User: The target is a phage regulatory CII family protein from Bilophila wadsworthia.

Target sequence: MKEGTPNIGAVCQRLAKHAPSGLSVEQIVYRLGRPYNTLMSELSPLRDTHKFDVNLLIPLMRLAGSTEPLHEMARALGGVYVDFLPVSDAAHPVHG

Starting nanobody, numbered sequentially along the chain: EVQLVESGGGLVQAGGSLRLSCVASGITGNIDGMAWYRQPPGNERDWVATIFDDDLKYADSVKGRFTVSRDNAKNTLYLQMNSLEPEDTATYYCWDLERGIWGQGTLVTVSS

Here is the predicted structure of the unmutated complex.
Amino acid sequence: MKEGTPNIGAVCQRLAKHAPSGLSVEQIVYRLGRPYNTLMSELSPLRDTHKFDVNLLIPLMRLAGSTEPLHEMARALGGVYVDFLPVSDAAHPVHG
Amino acid sequence: EVQLVESGGGLVQAGGSLRLSCVASGITGNIDGMAWYRQPPGNERDWVATIFDDDLKYADSVKGRFTVSRDNAKNTLYLQMNSLEPEDTATYYCWDLERGIWGQGTLVTVSS
Repeated sequence: MKEGTPNIGAVCQRLAKHAPSGLSVEQIVYRLGRPYNTLMSELSPLRDTHKFDVNLLIPLMRLAGSTEPLHEMARALGGVYVDFLPVSDAAHPVHG
Repeated sequence: EVQLVESGGGLVQAGGSLRLSCVASGITGNIDGMAWYRQPPGNERDWVATIFDDDLKYADSVKGRFTVSRDNAKNTLYLQMNSLEPEDTATYYCWDLERGIWGQGTLVTVSS
């Protein structure tokens, strides 16, 4: 039986390189305060000697404009994550 | 606390124009990184445009028709939408990329 643990670092590296928000990787690394080569090594699927700071996950997802890493983590733990989007007031009638 | 409120949505004929506003309150600085997203009925949220510092970026589907701009004196983000098509029908949301805050959305309906 294979235990599927996704490579979250690889997902994050792809998001930094191809951000749905339209930001370039240079803009993302600048705002995260990390040098390009450092961040890419920390997120590399080919390396196990560099450690990515987990506290950068949320800022990275915000700048990249994607919660894909969070979806993958939820799936790997047997759950689901649903992106929050605000709803209009008409979608929440009061019945209580 | 920071809040984003969109306005300016409504019903418009194909080929028409609308200007959306997103007013940010509770901010103690500039709104340097902001984006517009849209969610068509029954579909996933799509990126529309981003303003990041002075850099402007657009999805291919809206290039040449939509313009994003910012008025820092009013802490307001704008989306000027021209040459609207029925495919532009969606709820439009503004997003603060650095603070992680969504607005409540404003509905745009483009009729043929």

All structures and binding effects here are computed predictions, not experimental measurements.

I'm worried that G33V and K57D in the binder might wreck binding. Should I be?

Reply: No, they are predicted to enhance it, making this mutant the current lead. The starting nanobody has no reliable placement on the target. Now Val33 in CDR1 rests against target Leu23 and Arg31, while Asp57 in CDR2 grazes target Gly22. Either swap could be responsible.

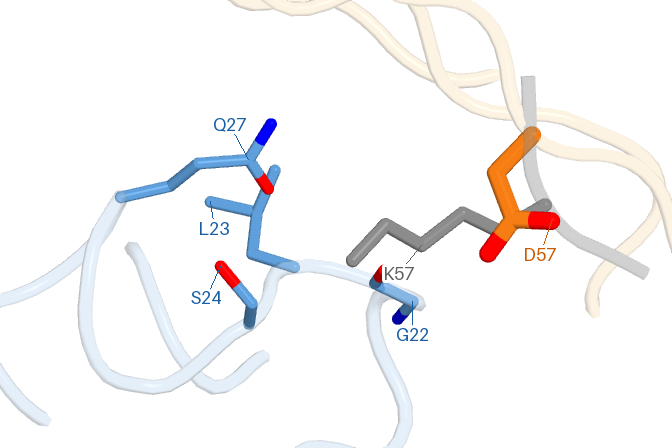
K57D beside target Gly22, Leu23, Ser24 and Gln27, with the old side chain gray, the new one orange and target residues blue. These views use one predicted model apiece and draw its polar contacts as dashes; the discussion ignores those that don't recur across predictions.

User: Does adding D53L and E98D improve complementarity at the interface?

Reply: Yes, predicted binding improves, and both swaps stay. In CDR2, Asp53 formed a salt bridge with target Arg31, whereas Leu53 only brushes it and neighbouring Tyr30. In CDR3, Asp98 keeps Glu98's salt bridge to that arginine but loses its packing. The contacts alone don't explain the gain.

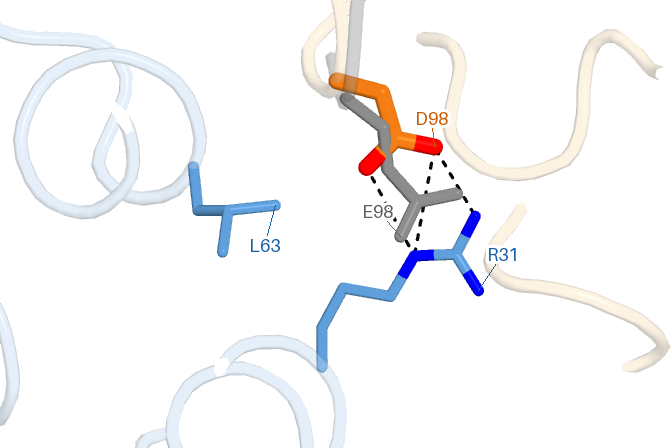
E98D near target Arg31 and Leu63.

User: Is binding lost with G100W?

Reply: No, the model shows a gain, and this becomes the current lead. Gly100 in CDR3 hardly reached target Arg62, but tryptophan lies against Arg62, Gly65 and Thr67. Its broad ring probably buries enough surface to outweigh two lost contacts, binder Arg45 with target Leu85 and binder Leu97 with target Leu63.

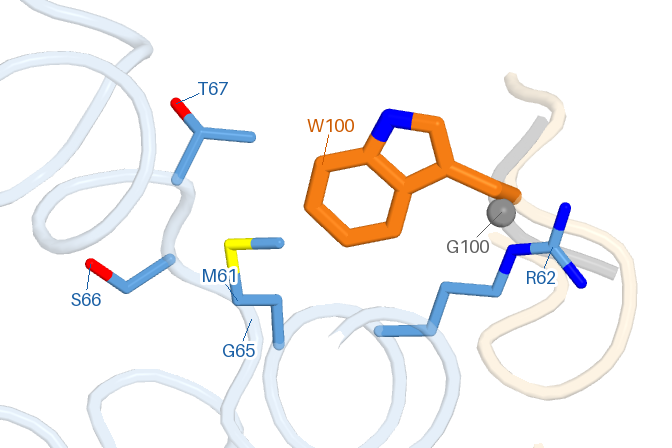
G100W near target Arg62, Gly65 and Thr67.

User: How should F52L with W100G rank against the current lead?

Reply: Far below it in predicted binding, with no dependable bound structure. Phe52 in CDR2 covered target Leu23, Gln27, Tyr30 and Arg31, and the Trp100 contacts go too. Since the previous lead docked with Gly100, losing the aromatic ring at 52 is probably what unseats this mutant.

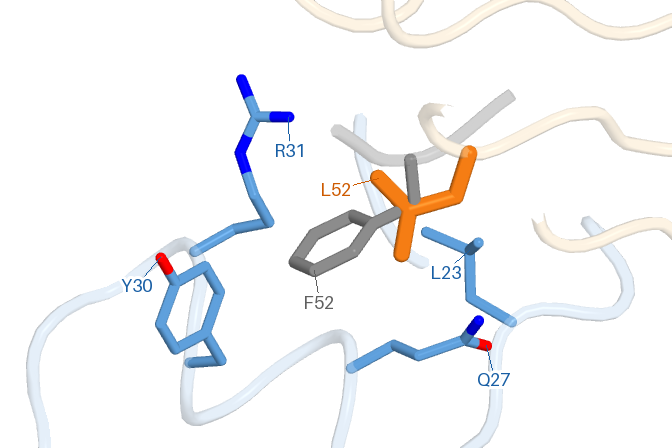
F52L among target Leu23, Gln27, Tyr30 and Arg31.

User: Should I worry about D57N with W95L?

Reply: No, binding is expected to strengthen, and both join the current lead. Binder Asn57 lightly touches target Leu23 and Gln27 as well as Gly22, while binder Leu95 gives up Trp95's contact with target Leu85. Elsewhere in the binder, Val33 leaves target Leu23, Asp32 gains packing against target Arg31, and Asp98 gains a backbone hydrogen bond to target Arg62. The benefit may therefore be indirect.

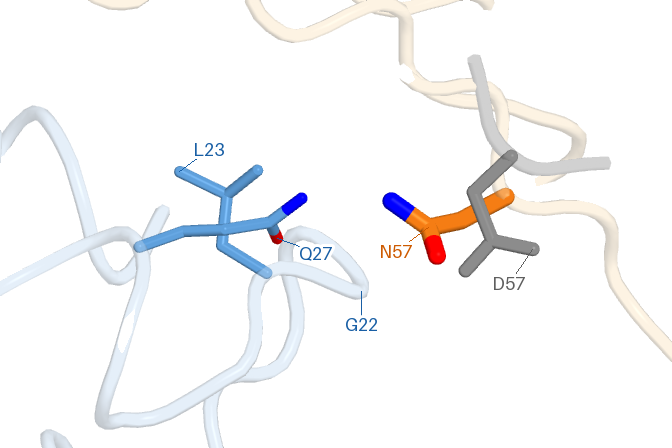
D57N beside target Gly22, Leu23 and Gln27.

User: Do L97V and D98Y make a better fit?

Reply: No, predicted binding is far worse, so neither is kept. The mutant cannot be placed reliably, whereas binder Leu97 previously met target Ser21 and binder Asp98 held target Arg31 and Arg62. Losing the acid's charge is a plausible cause, though this pair cannot separate the swaps.

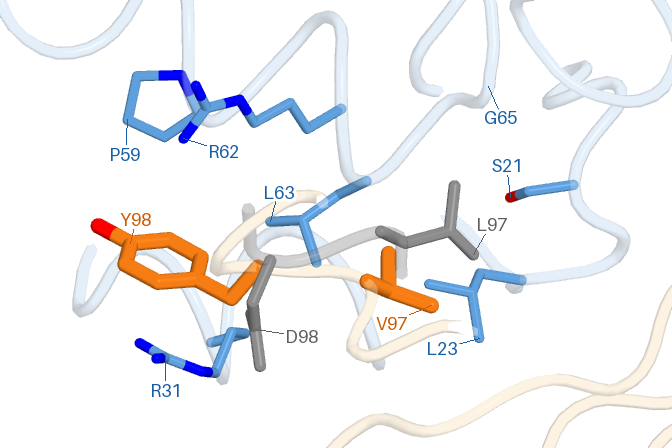
L97V and D98Y near target Ser21, Arg31, Arg62 and Leu63.

User: Is binding lost with T50I?

Reply: Yes, computed binding declines sharply, so Thr50 stays. This CDR2 residue hydrogen-bonds to the backbone of target Ser21. Isoleucine sits against target Gly22 and Leu23 but has no hydroxyl, and the binder's framework Trp47 also loses its bond to Ser21. Nonpolar contact apparently cannot replace those bonds.

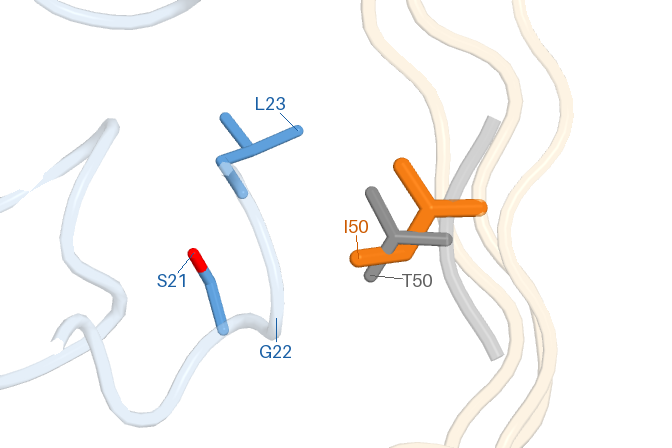
T50I beside target Ser21, Gly22 and Leu23.

User: Where does D98E with W100G rank?

Reply: Below the current lead in the predictions. Binder Glu98 still pairs with target Arg31 but lacks the backbone bond to Arg62, and Gly100 gives up the tryptophan's packing. The binder shifts, and its Val33 regains target Leu23. The decline fits the earlier benefit of Trp100, leaving Glu98's share uncertain.

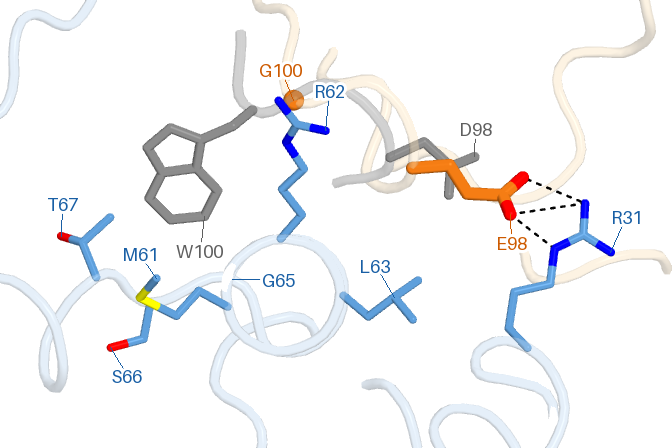
D98E and W100G near target Arg31, Arg62, Gly65 and Thr67.

User: I'm worried D98G with R99Y might ruin binding. Should I be?

Reply: Yes, it is predicted to worsen greatly, and both swaps are dropped. Binder Gly98 loses the salt bridge to target Arg31 and the bond to Arg62, while binder Tyr99, like the arginine it replaces, only skims Arg62. The binder moves, and its Asp32 stops packing against Arg31. The missing acid and a looser CDR3 may both contribute.

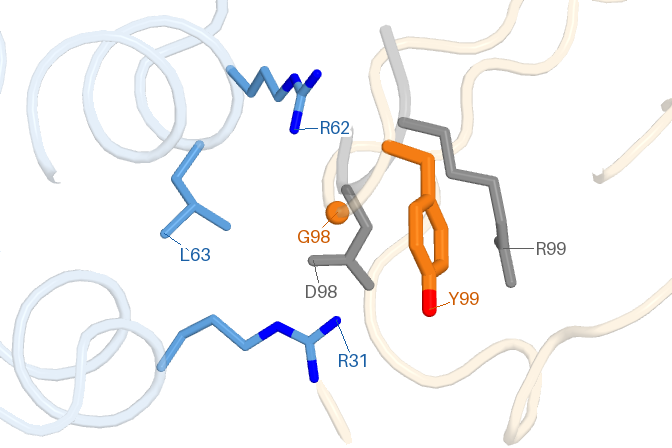
D98G and R99Y near target Arg31, Arg62 and Leu63.

User: Do D32Q and F52Y improve complementarity?

Reply: No, modelled binding worsens, and the current lead stands. In CDR1, Gln32 trades a salt bridge with target Arg31 for a hydrogen bond. Binder Tyr52 adds a bond to the backbone of target Gln27 but loses contact with Tyr30. The new bonds seem not to repay those losses.

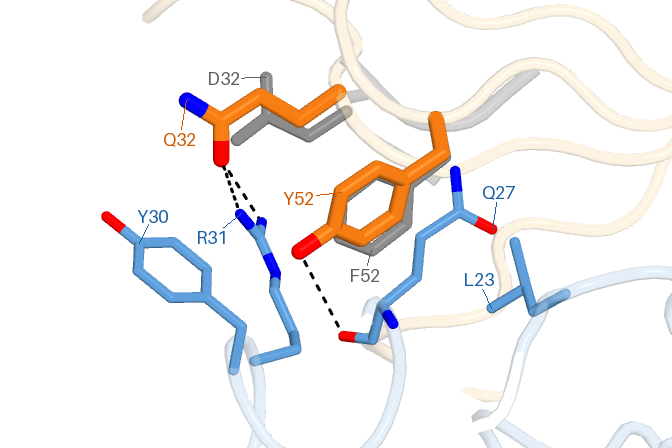
D32Q and F52Y among target Leu23, Gln27, Tyr30 and Arg31.

User: Does L97P cost any binding?

Reply: Yes, the predicted drop is large, so proline is rejected. Binder Leu97 rested on target Ser21, whereas Pro97 merely grazes target Arg62. The binder shifts, and its Trp100 loses target Thr67. Proline's constrained backbone probably reshapes CDR3.

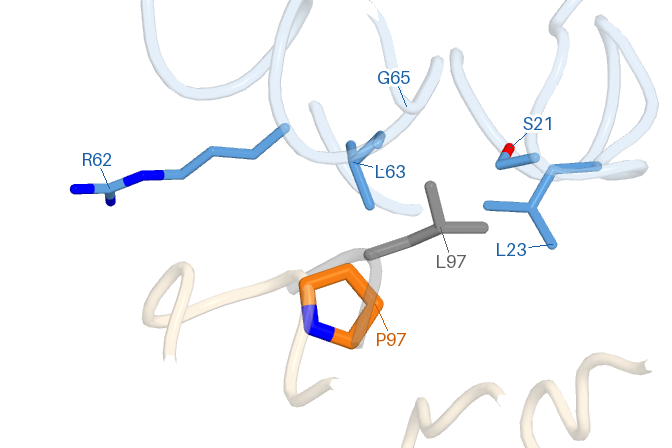
L97P near target Ser21, Leu23, Arg62 and Leu63.

User: How does L97V alone rank?

Reply: Below the current lead in predicted binding. Binder Val97 meets target Leu63 instead of Ser21, and binder Trp100 loses target Gly65 and Thr67, suggesting that leucine helps position the tryptophan. The decline is milder than with L97V and D98Y together, implying that D98Y added damage there.

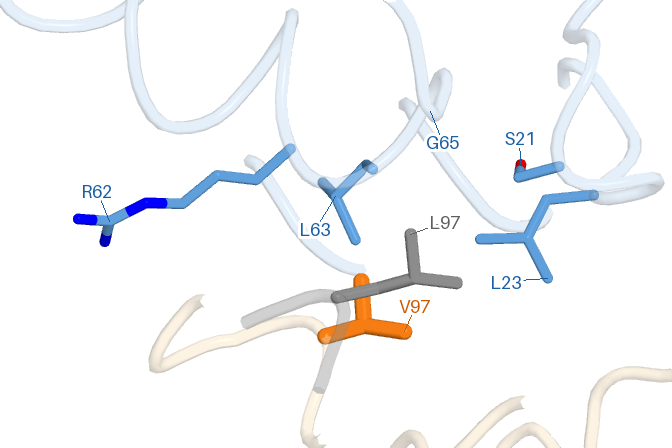
L97V near target Ser21, Arg62, Leu63 and Gly65.

User: Should D32Y with F52Y concern me?

Reply: Yes, binding is expected to weaken, so neither carries forward. Binder Tyr32 lies against target Arg31 without a salt bridge, and binder Val33 moves from Arg31 to target Leu23. Binder Tyr52 keeps the phenylalanine's partners, so the lost charge is the likelier cause, though it isn't isolated.

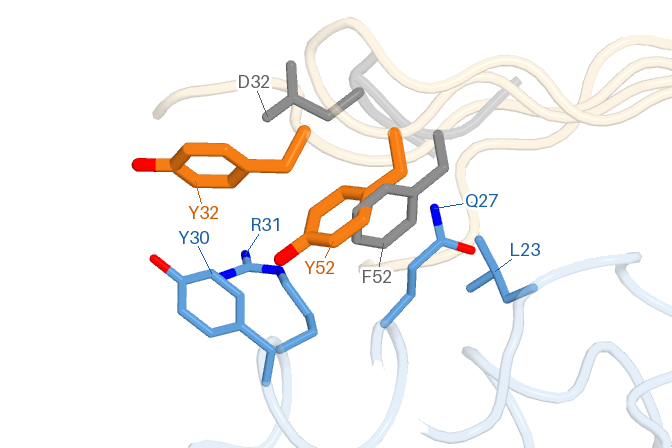
D32Y and F52Y among target Leu23, Gln27, Tyr30 and Arg31.

User: Do N57F and R99K improve the fit?

Reply: No, computed binding is much worse, and the current lead holds. Binder Phe57 presses on target Leu23 and Gln27, which asparagine only brushed, and binder Lys99 stays marginal at target Arg62. Binder Asp32 loses its packing against target Arg31. The bulky ring may disturb the seating, but the contacts don't fully explain so large a drop.

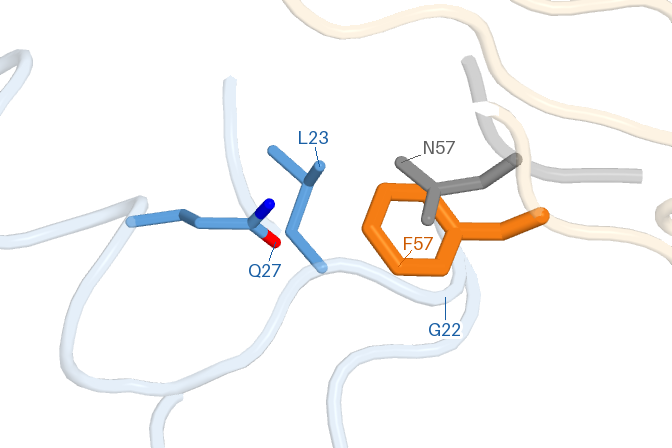
N57F beside target Gly22, Leu23 and Gln27.

User: Is binding lost with V33Y?

Reply: Yes, it falls steeply in the model, so Val33 stays. Tyrosine still contacts target Arg31, and binder Leu53 gains packing with target Tyr30, but binder Asp32 loses both its packing and its salt bridge with Arg31. The larger side chain probably crowds that pair apart.

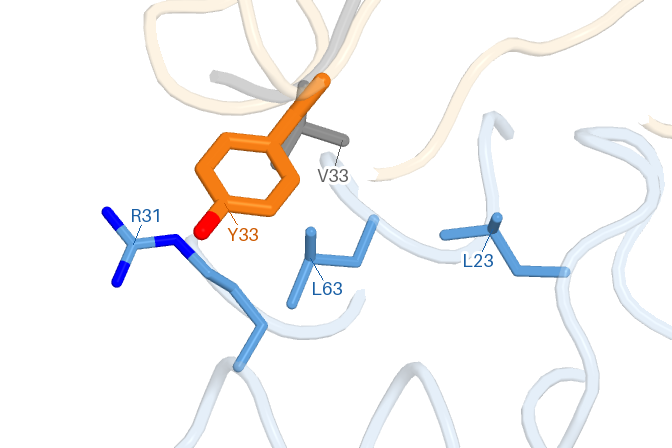
V33Y near target Leu23, Arg31 and Leu63.

User: How should D32F with N57D rank?

Reply: Below the current lead, by prediction. Binder Phe32 touches target Arg31 but cannot pair with its charge, and binder Asp57 keeps only a faint contact with target Gly22. The binder shifts, its Val33 trading Arg31 for target Leu23. This again suggests that position 32 needs an acid, although both swaps could contribute.

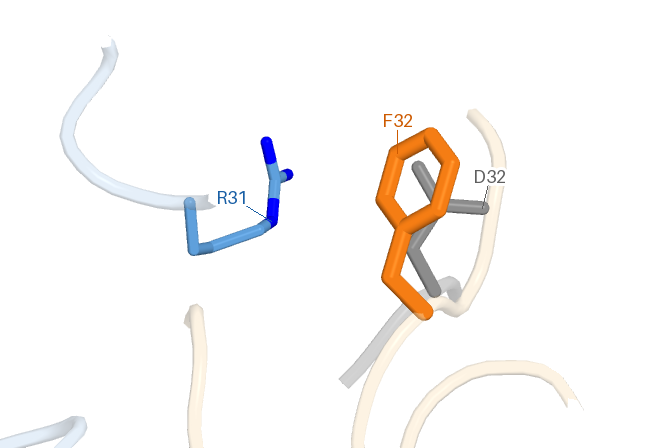
D32F beside target Arg31.

User: Which design is best overall?

Reply: The current lead, carrying G33V, D53L, K57N, W95L, E98D and G100W. It is predicted to bind far better than the start, with a confidently modelled interface.

Final sequence: EVQLVESGGGLVQAGGSLRLSCVASGITGNIDVMAWYRQPPGNERDWVATIFLDDLNYADSVKGRFTVSRDNAKNTLYLQMNSLEPEDTATYYCLDLDRWIWGQGTLVTVSS

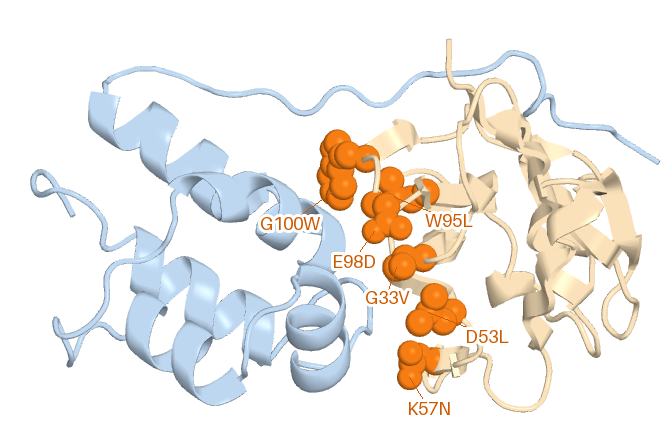
The final complex, with the target pale blue, the binder pale orange and side chains that differ from the start as orange spheres.

User: What does this target want from a binder?

Reply: The predictions favor surrounding Arg31, on a target helix, with acids at binder positions 32 and 98, a compact Val33 and an aromatic Phe52. They also favor a broad Trp100 over target Arg62, Gly65 and Thr67, apparently supported by binder Leu97.

At the target loop around Ser21, they favor hydrogen bonds to the backbone from binder Trp47 and Thr50. Binder Asp55 bonds to target Gln27, framework Trp102 meets target Leu85 and Pro86, and framework Gln104 meets target Ser88, though no swap tests these three.

Mutants fare worse in the predictions when they remove either acid, put a large ring at 33 or 57, or replace Thr50, Phe52, Leu97 or Trp100. The evidence is clearest at 33, 50, 97 and 100, where swaps occur alone. Above all, the predictions argue against adding bulk at the expense of the salt bridges to target Arg31 or the hydrogen bonds to Ser21.